The target is a DUF4913 domain-containing protein from Streptomyces.

Target sequence: MAQDADDTVPNEALLYTDDLTEADVIALTEFLDRRLEEMAGRHPEGSDEHAAAVGFSRLVAMDGLQLRDYVNAWRDVEHRHEYPVPENALRQEIHFGWIHLCQAVAGWSGHAEFNAARWRVLRWFCPQHQEFVEAATGDAWTCAEPDEPATGTWRPAAHP

Starting minibinder: MSEPERIIKFYEDNLKFLKEELKAYEEIEKEFGSSPYIEKDISLLKRLIEEVKEKLERKRRER

Predicted starting complex, target first:
Amino acid sequence: MAQDADDTVPNEALLYTDDLTEADVIALTEFLDRRLEEMAGRHPEGSDEHAAAVGFSRLVAMDGLQLRDYVNAWRDVEHRHEYPVPENALRQEIHFGWIHLCQAVAGWSGHAEFNAARWRVLRWFCPQHQEFVEAATGDAWTCAEPDEPATGTWRPAAHP
Amino acid sequence: MSEPERIIKFYEDNLKFLKEELKAYEEIEKEFGSSPYIEKDISLLKRLIEEVKEKLERKRRER
């Protein structure tokens, strides 16, 4: 199976942020749309449930399209440097954008159509530590600076 | 209202909100000038609007 314009979602586990595809993002967001459409259908107009389905759908719709664009730009190796966002920032946007979408659908992890192999927190390989890291930890971003994306100047705001 | 009608309303409401958001972005562009970031957001909104229109039309035919 080739990773060009007409690809489907691979069946293998998705492990690394750099391997995320537009098809993955589409599949997750279409799954979410189906869940929200069903919720809206089951509940009366004016109900909290119907309003929540509309609001949730709207909140994630732009992020999904933005992530698809970032993934396409990242995977276009010849032209990714022409994208108006720096490459290392683009990679970070993909990583965080995907984490947020995975969080949005996590409550449906028991659903038969939930794709646990693909819809998961992904890893970066840190050449400095010779290991894979999950999530946007400070270590992953500081380690990327010398040998990977040009800068990890952004740091997670959260503190223990 | 029936379940199919509620689903149609769901798509109609989403489409309405997307169009309002697009208009707001276009007004910002008019007032403050364009940039690559606002042009990208406008393009994304237009693409999303077309996707929702297609879903809405499909649901109306299925009614």

Every structure here is modeled, so take each effect on binding as a prediction, not a measurement.

## Mutant 1: R6I, I7L, F17W

We begin on the binder's first helix with R6I, I7L and F17W. R6 hydrogen-bonds to the target backbone at G41 and H43, I7 rests against target E37 and G41, and F17 against target V54 and R58.

This mutant is expected to be a weaker binder, so the starting design remains our baseline. It cannot be placed reliably on the target. Isoleucine's lack of side-chain hydrogen bonds may matter, but any of these swaps could be responsible.

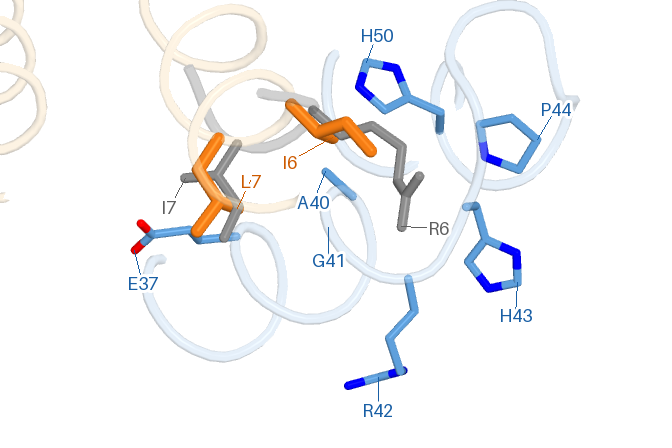
R6I and I7L near target E37, G41 and H43, with old side chains gray, new ones orange and target residues blue. In every panel, a dashed line is a polar contact in that particular model; some don't hold up in repeat predictions, and the text doesn't count them.

## Mutant 2: R47Q, K55R

On the second helix, consider R47Q and K55R. R47 touches target L65 and pairs with D69, close to the target's similarly charged R68. K55 pairs with target D33.

The score is essentially unchanged, and the baseline stays. With no dependable model of this complex, we cannot tell whether the swaps are harmless or cancel out.

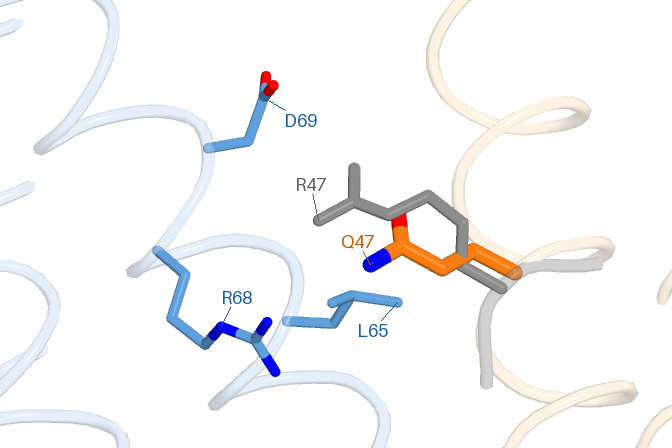
R47Q beside target L65, R68 and D69.

## Mutant 3: E3R, E21A

E3R and E21A remove two binder glutamates. The first touches target G41, and the second forms a salt bridge with target R58.

By the score, the pair is inferior, and we leave it behind. Losing the bridge is a plausible cost, though the binding mode is uncertain and neither swap is tested alone.

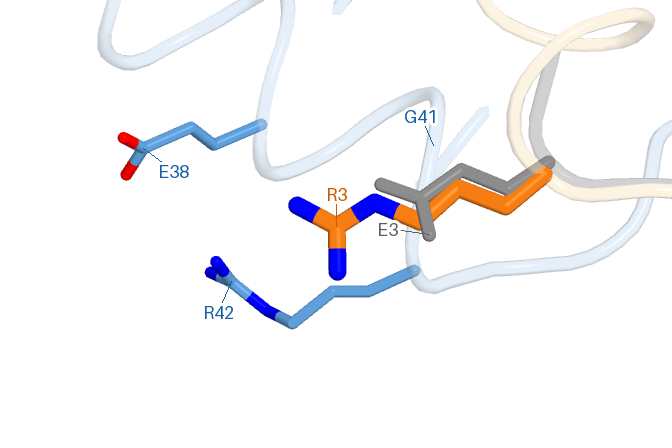
E3R near target E38, G41 and R42.

## Mutant 4: R6Q, D41H

Now take R6Q with D41H. Binder R6 bonds to the backbone of target G41 and H43, while binder D41 only grazes target M62 and Q66.

Predicted binding hardly moves, and neither swap is kept. Glutamine bonds to the target backbone at G41 and E45, perhaps standing in for arginine. The histidine just brushes target M62, and binder K40 loses its bridge to target D69.

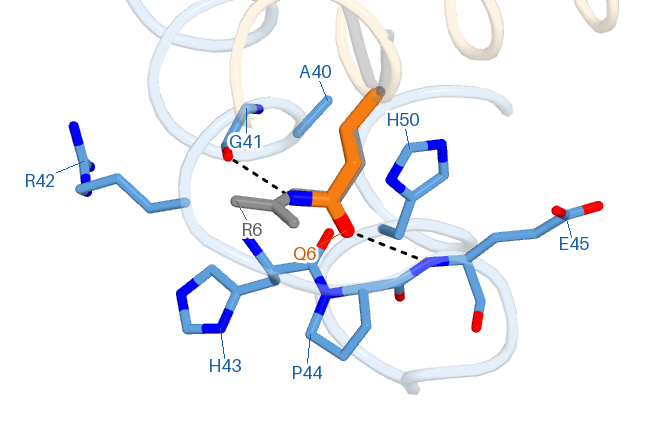
R6Q beside target G41, H43, P44 and E45.

## Mutant 5: D13S, K40M, L48I

D13S, K40M and L48I span both helices. D13 touches target V54. K40 has a salt bridge to target D69 and a hydrogen bond to target Y83, and L48 meets target A61.

This one is expected to be a stronger binder, and it becomes the baseline. On the target, serine still touches V54, methionine lies against Y70 and Y83, and isoleucine reaches A61, M62 and L65. Broader hydrophobic contact may outweigh the lost polar bonds, but no single swap can claim the gain.

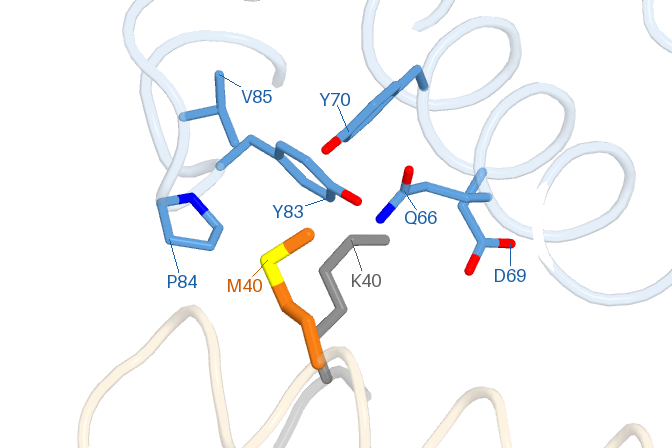
K40M among target D69, Y70 and Y83.

## Mutant 6: K9N

K9N shortens a first-helix lysine that lies against target E45.

The mutant is inferior by the score and is dropped. No trustworthy placement emerges, so we can only suspect that a long, positive side chain suits that glutamate.

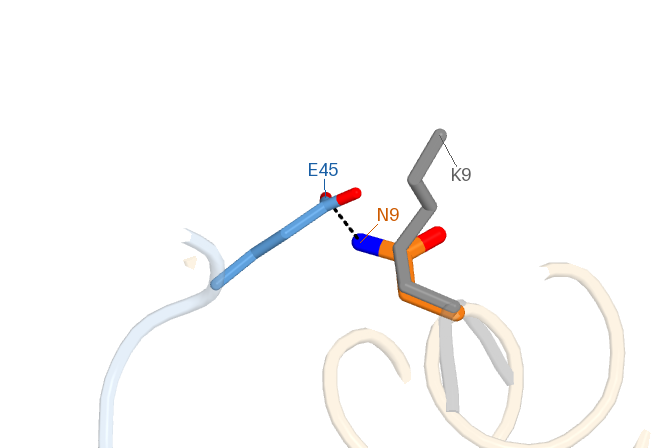
K9N beside target E45.

## Mutant 7: I48Q

What about I48Q? The baseline's isoleucine sits against target A61, M62 and L65.

We expect a weaker binder here, so isoleucine stays. The new contacts are unresolved, but a polar amide probably fits poorly on such a greasy patch.

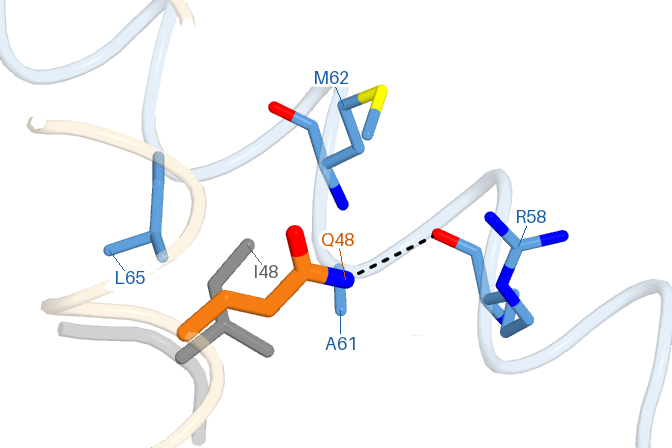
I48Q facing target A61, M62 and L65.

## Mutant 8: R6N

R6N takes us back to where a target helix runs into a loop. In this baseline, arginine touches target G41 and P44 and makes hydrogen bonds with G41 and H50.

The result is expected to be a far stronger binder, and we carry it forward. Asparagine keeps both bonds, lets go of target P44 and restores a bond to the target's H43 backbone. A short amide may hold this turn with less flexibility to lose than arginine or glutamine, while isoleucine has no polar group to offer.

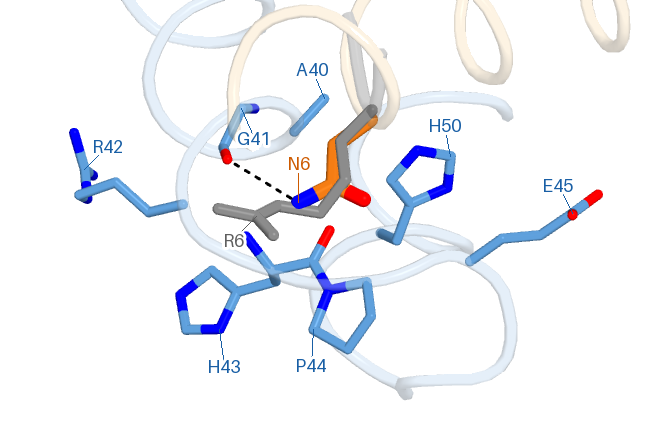
R6N among target G41, H43 and H50.

## Mutant 9: R47H

R47H replaces the second-helix arginine that lies along target L65 and forms a salt bridge with D69.

By the score it is far inferior, and arginine stays. Histidine loses both contacts and only skims target R68, while binder F17 slips off target V54. Reach and charge may both count, although neutral glutamine was tolerated alongside K55R, so the bridge is unlikely to be the whole story.

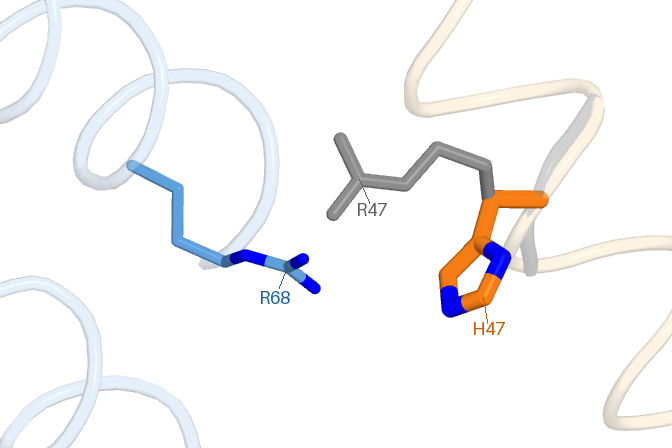
R47H near target R68, with the old binder overlaid on the new pose.

## Mutant 10: M40F

With M40F, a ring replaces the binder methionine resting against target Y70 and Y83.

A weaker binder is predicted, so we keep methionine. Phenylalanine contacts target Q66 and neither tyrosine, suggesting that a flexible chain fits here more easily than a rigid ring.

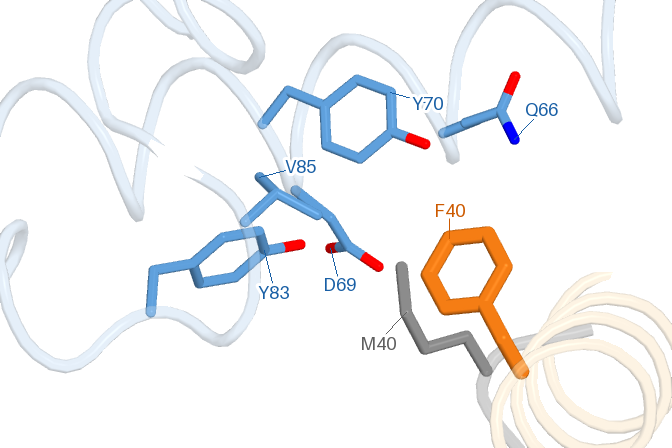
M40F among target Q66, Y70 and Y83.

## Mutant 11: E3P, F10Y, E27D

Next come E3P, F10Y and E27D, all on the first helix. E3 touches target G41, F10 nestles among target E37, A40, A53, V54 and S57, and binder E27 makes no lasting contact.

The mutant scores about level with the baseline and is not adopted. Proline and tyrosine preserve the old contacts, and aspartate remains unengaged. Tyrosine adds a hydrogen bond to target S57, with no evident net benefit.

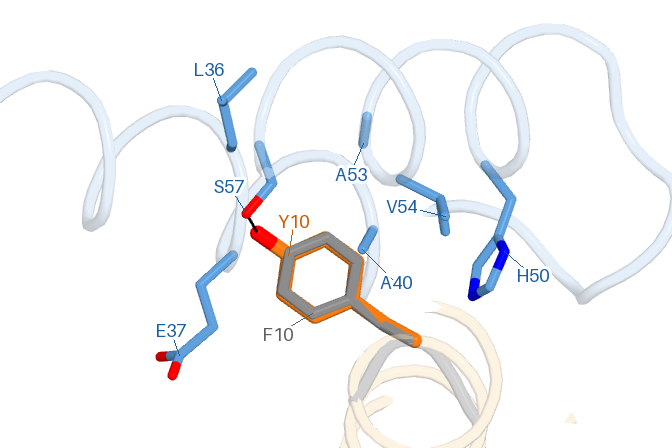
F10Y among target E37, A40, A53, V54 and S57.

## Mutant 12: L44I

L44I moves the branch point of a second-helix side chain that touches target L65 and Q66.

Expected binding is about the same, and leucine remains. Isoleucine meets the same two residues, which probably explains the tie.

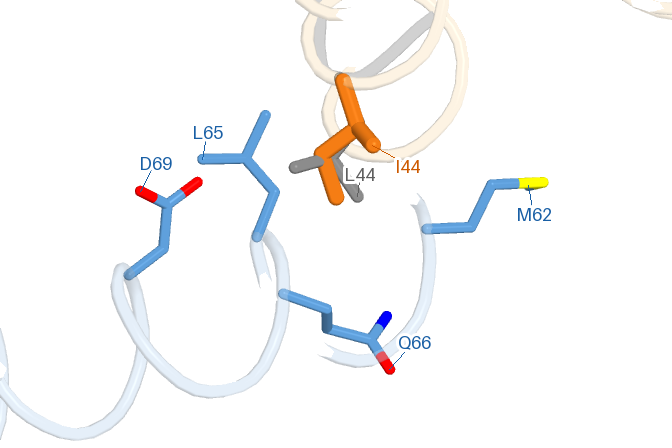
L44I near target M62, L65 and Q66.

## Mutant 13: F10Y, L18F

Here F10Y is paired with L18F. Binder F10 lies between two target helices, touching residues that include A40 and V54, and binder L18 touches target R58.

This combination is superior by the score and becomes the baseline. Tyrosine keeps the existing contacts, while F18 spans target R58 and M62. Binder S13 and N14 gain hydrogen bonds to target R58 and S57, respectively, though some contacts with target V54 and H50 disappear. Since F10Y brought no gain in its earlier company, L18F is the likelier contributor, but it is never tested alone.

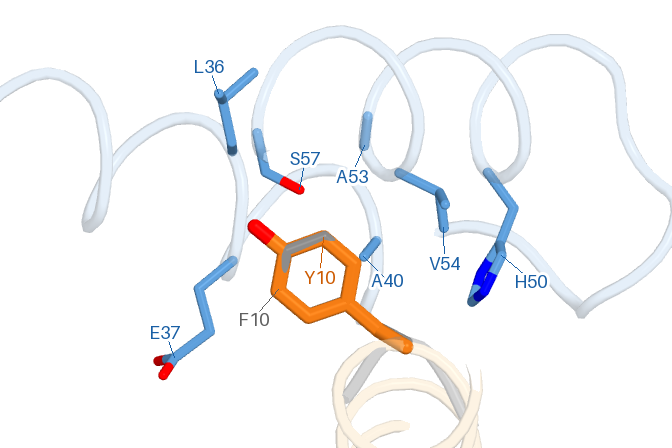
F10Y beside target A40, V54 and S57.

## Mutant 14: L44I

L44I returns on this updated baseline, where leucine still touches target L65 and Q66.

Now the mutant is expected to be a stronger binder, and the swap is kept. Isoleucine adds target M62 to those contacts. Binder F18 also touches that methionine, so it may have helped create the fit. Notice that a swap's value can depend on its neighbors.

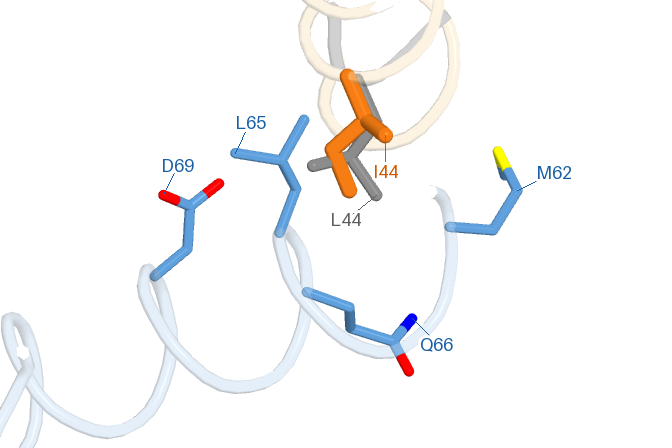
L44I facing target M62, L65 and Q66.

## Mutant 15: K59H

Near the binder's C-terminus, K59H replaces a lysine that forms a salt bridge with target E37.

The score shows little difference, so lysine stays. Histidine hydrogen-bonds to the same glutamate, and binder Y10 gains a bond to target S57. These may offset the lost bridge.

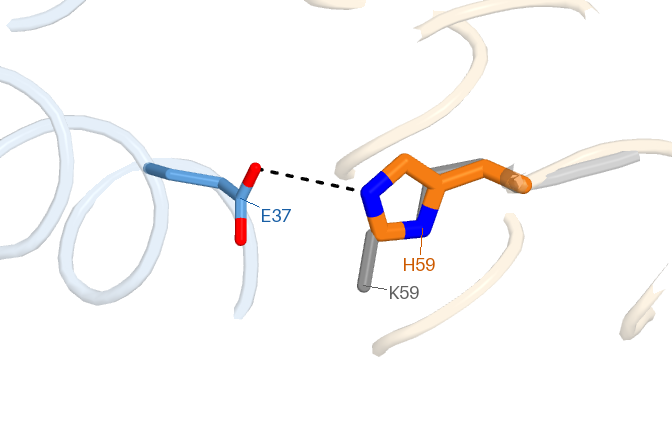
K59H beside target E37.

## Mutant 16: N14Q

N14Q adds one carbon to a first-helix amide that hydrogen-bonds to target S57 and R58.

This swap is inferior by the score and is discarded. Glutamine keeps only the bond to S57, and binder S13 also loses its bonds to target R58. The extra length seems to upset a closely spaced network.

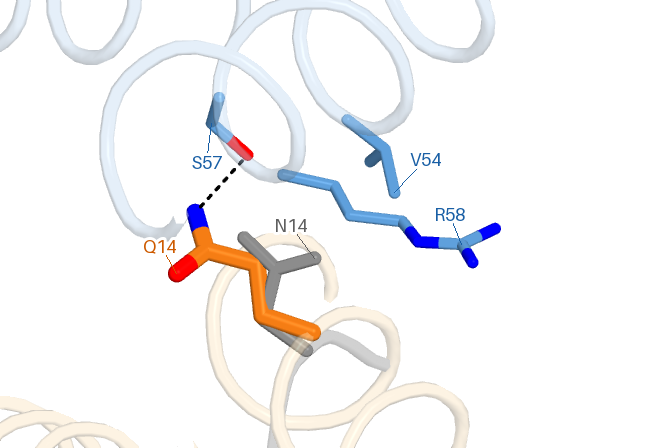
N14Q near target V54, S57 and R58.

## Mutant 17: S13A, Y37P, E57A

Consider S13A, Y37P and E57A together. S13 bonds to target R58, binder Y37 rests on target V85, and binder E57 has no consistent partner on the target.

The prediction is a weaker binder, and the baseline holds. A13 touches target V54 but makes no bonds to R58, and neither the proline nor binder A57 engages the target steadily. The lost bonds or the lost aromatic contact could each explain the decline.

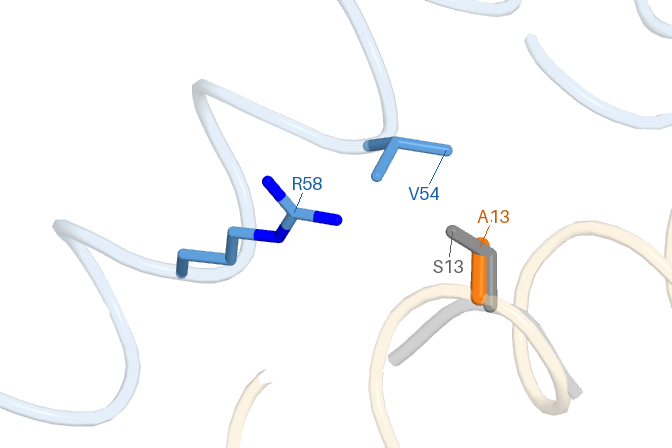
S13A beside target V54 and R58.

## What this target wants

The best design overall is mutant 14, which carries R6N, F10Y, D13S, L18F, K40M, L44I and L48I. It is expected to be a far stronger binder than the starting design, and its interface is modeled with confidence.

Final sequence: MSEPENIIKYYESNLKFFKEELKAYEEIEKEFGSSPYIEMDISILKRIIEEVKEKLERKRRER

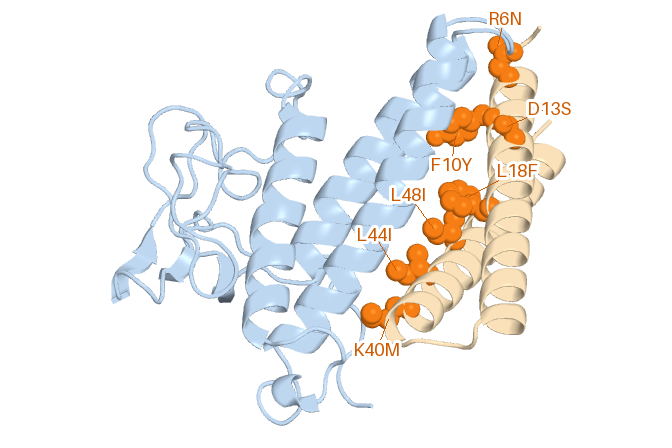
The final complex, with the target pale blue, the binder pale orange and side chains that differ from the start as orange spheres.

On the binder's first helix, the predictions favor short polar side chains: asparagine at 6 for the target backbone at G41 and H43, serine at 13 for target R58, and asparagine at 14 for target S57 and R58. Around them sit lysine at 9, either phenylalanine or tyrosine at 10, and phenylalanines at 17 and 18.

On the second helix, they favor isoleucines at 44 and 48 against target M62 and L65, and flexible methionine at 40 against target Y83. Binder R47, K55 and K59 pair with target D69, D33 and E37, though histidine does about as well at 59.

The predictions argue against histidine at 47, a polar amide at 48, a rigid ring at 40, asparagine at 9 and a longer amide at 14. They also suggest retrying a neutral swap once its surroundings change.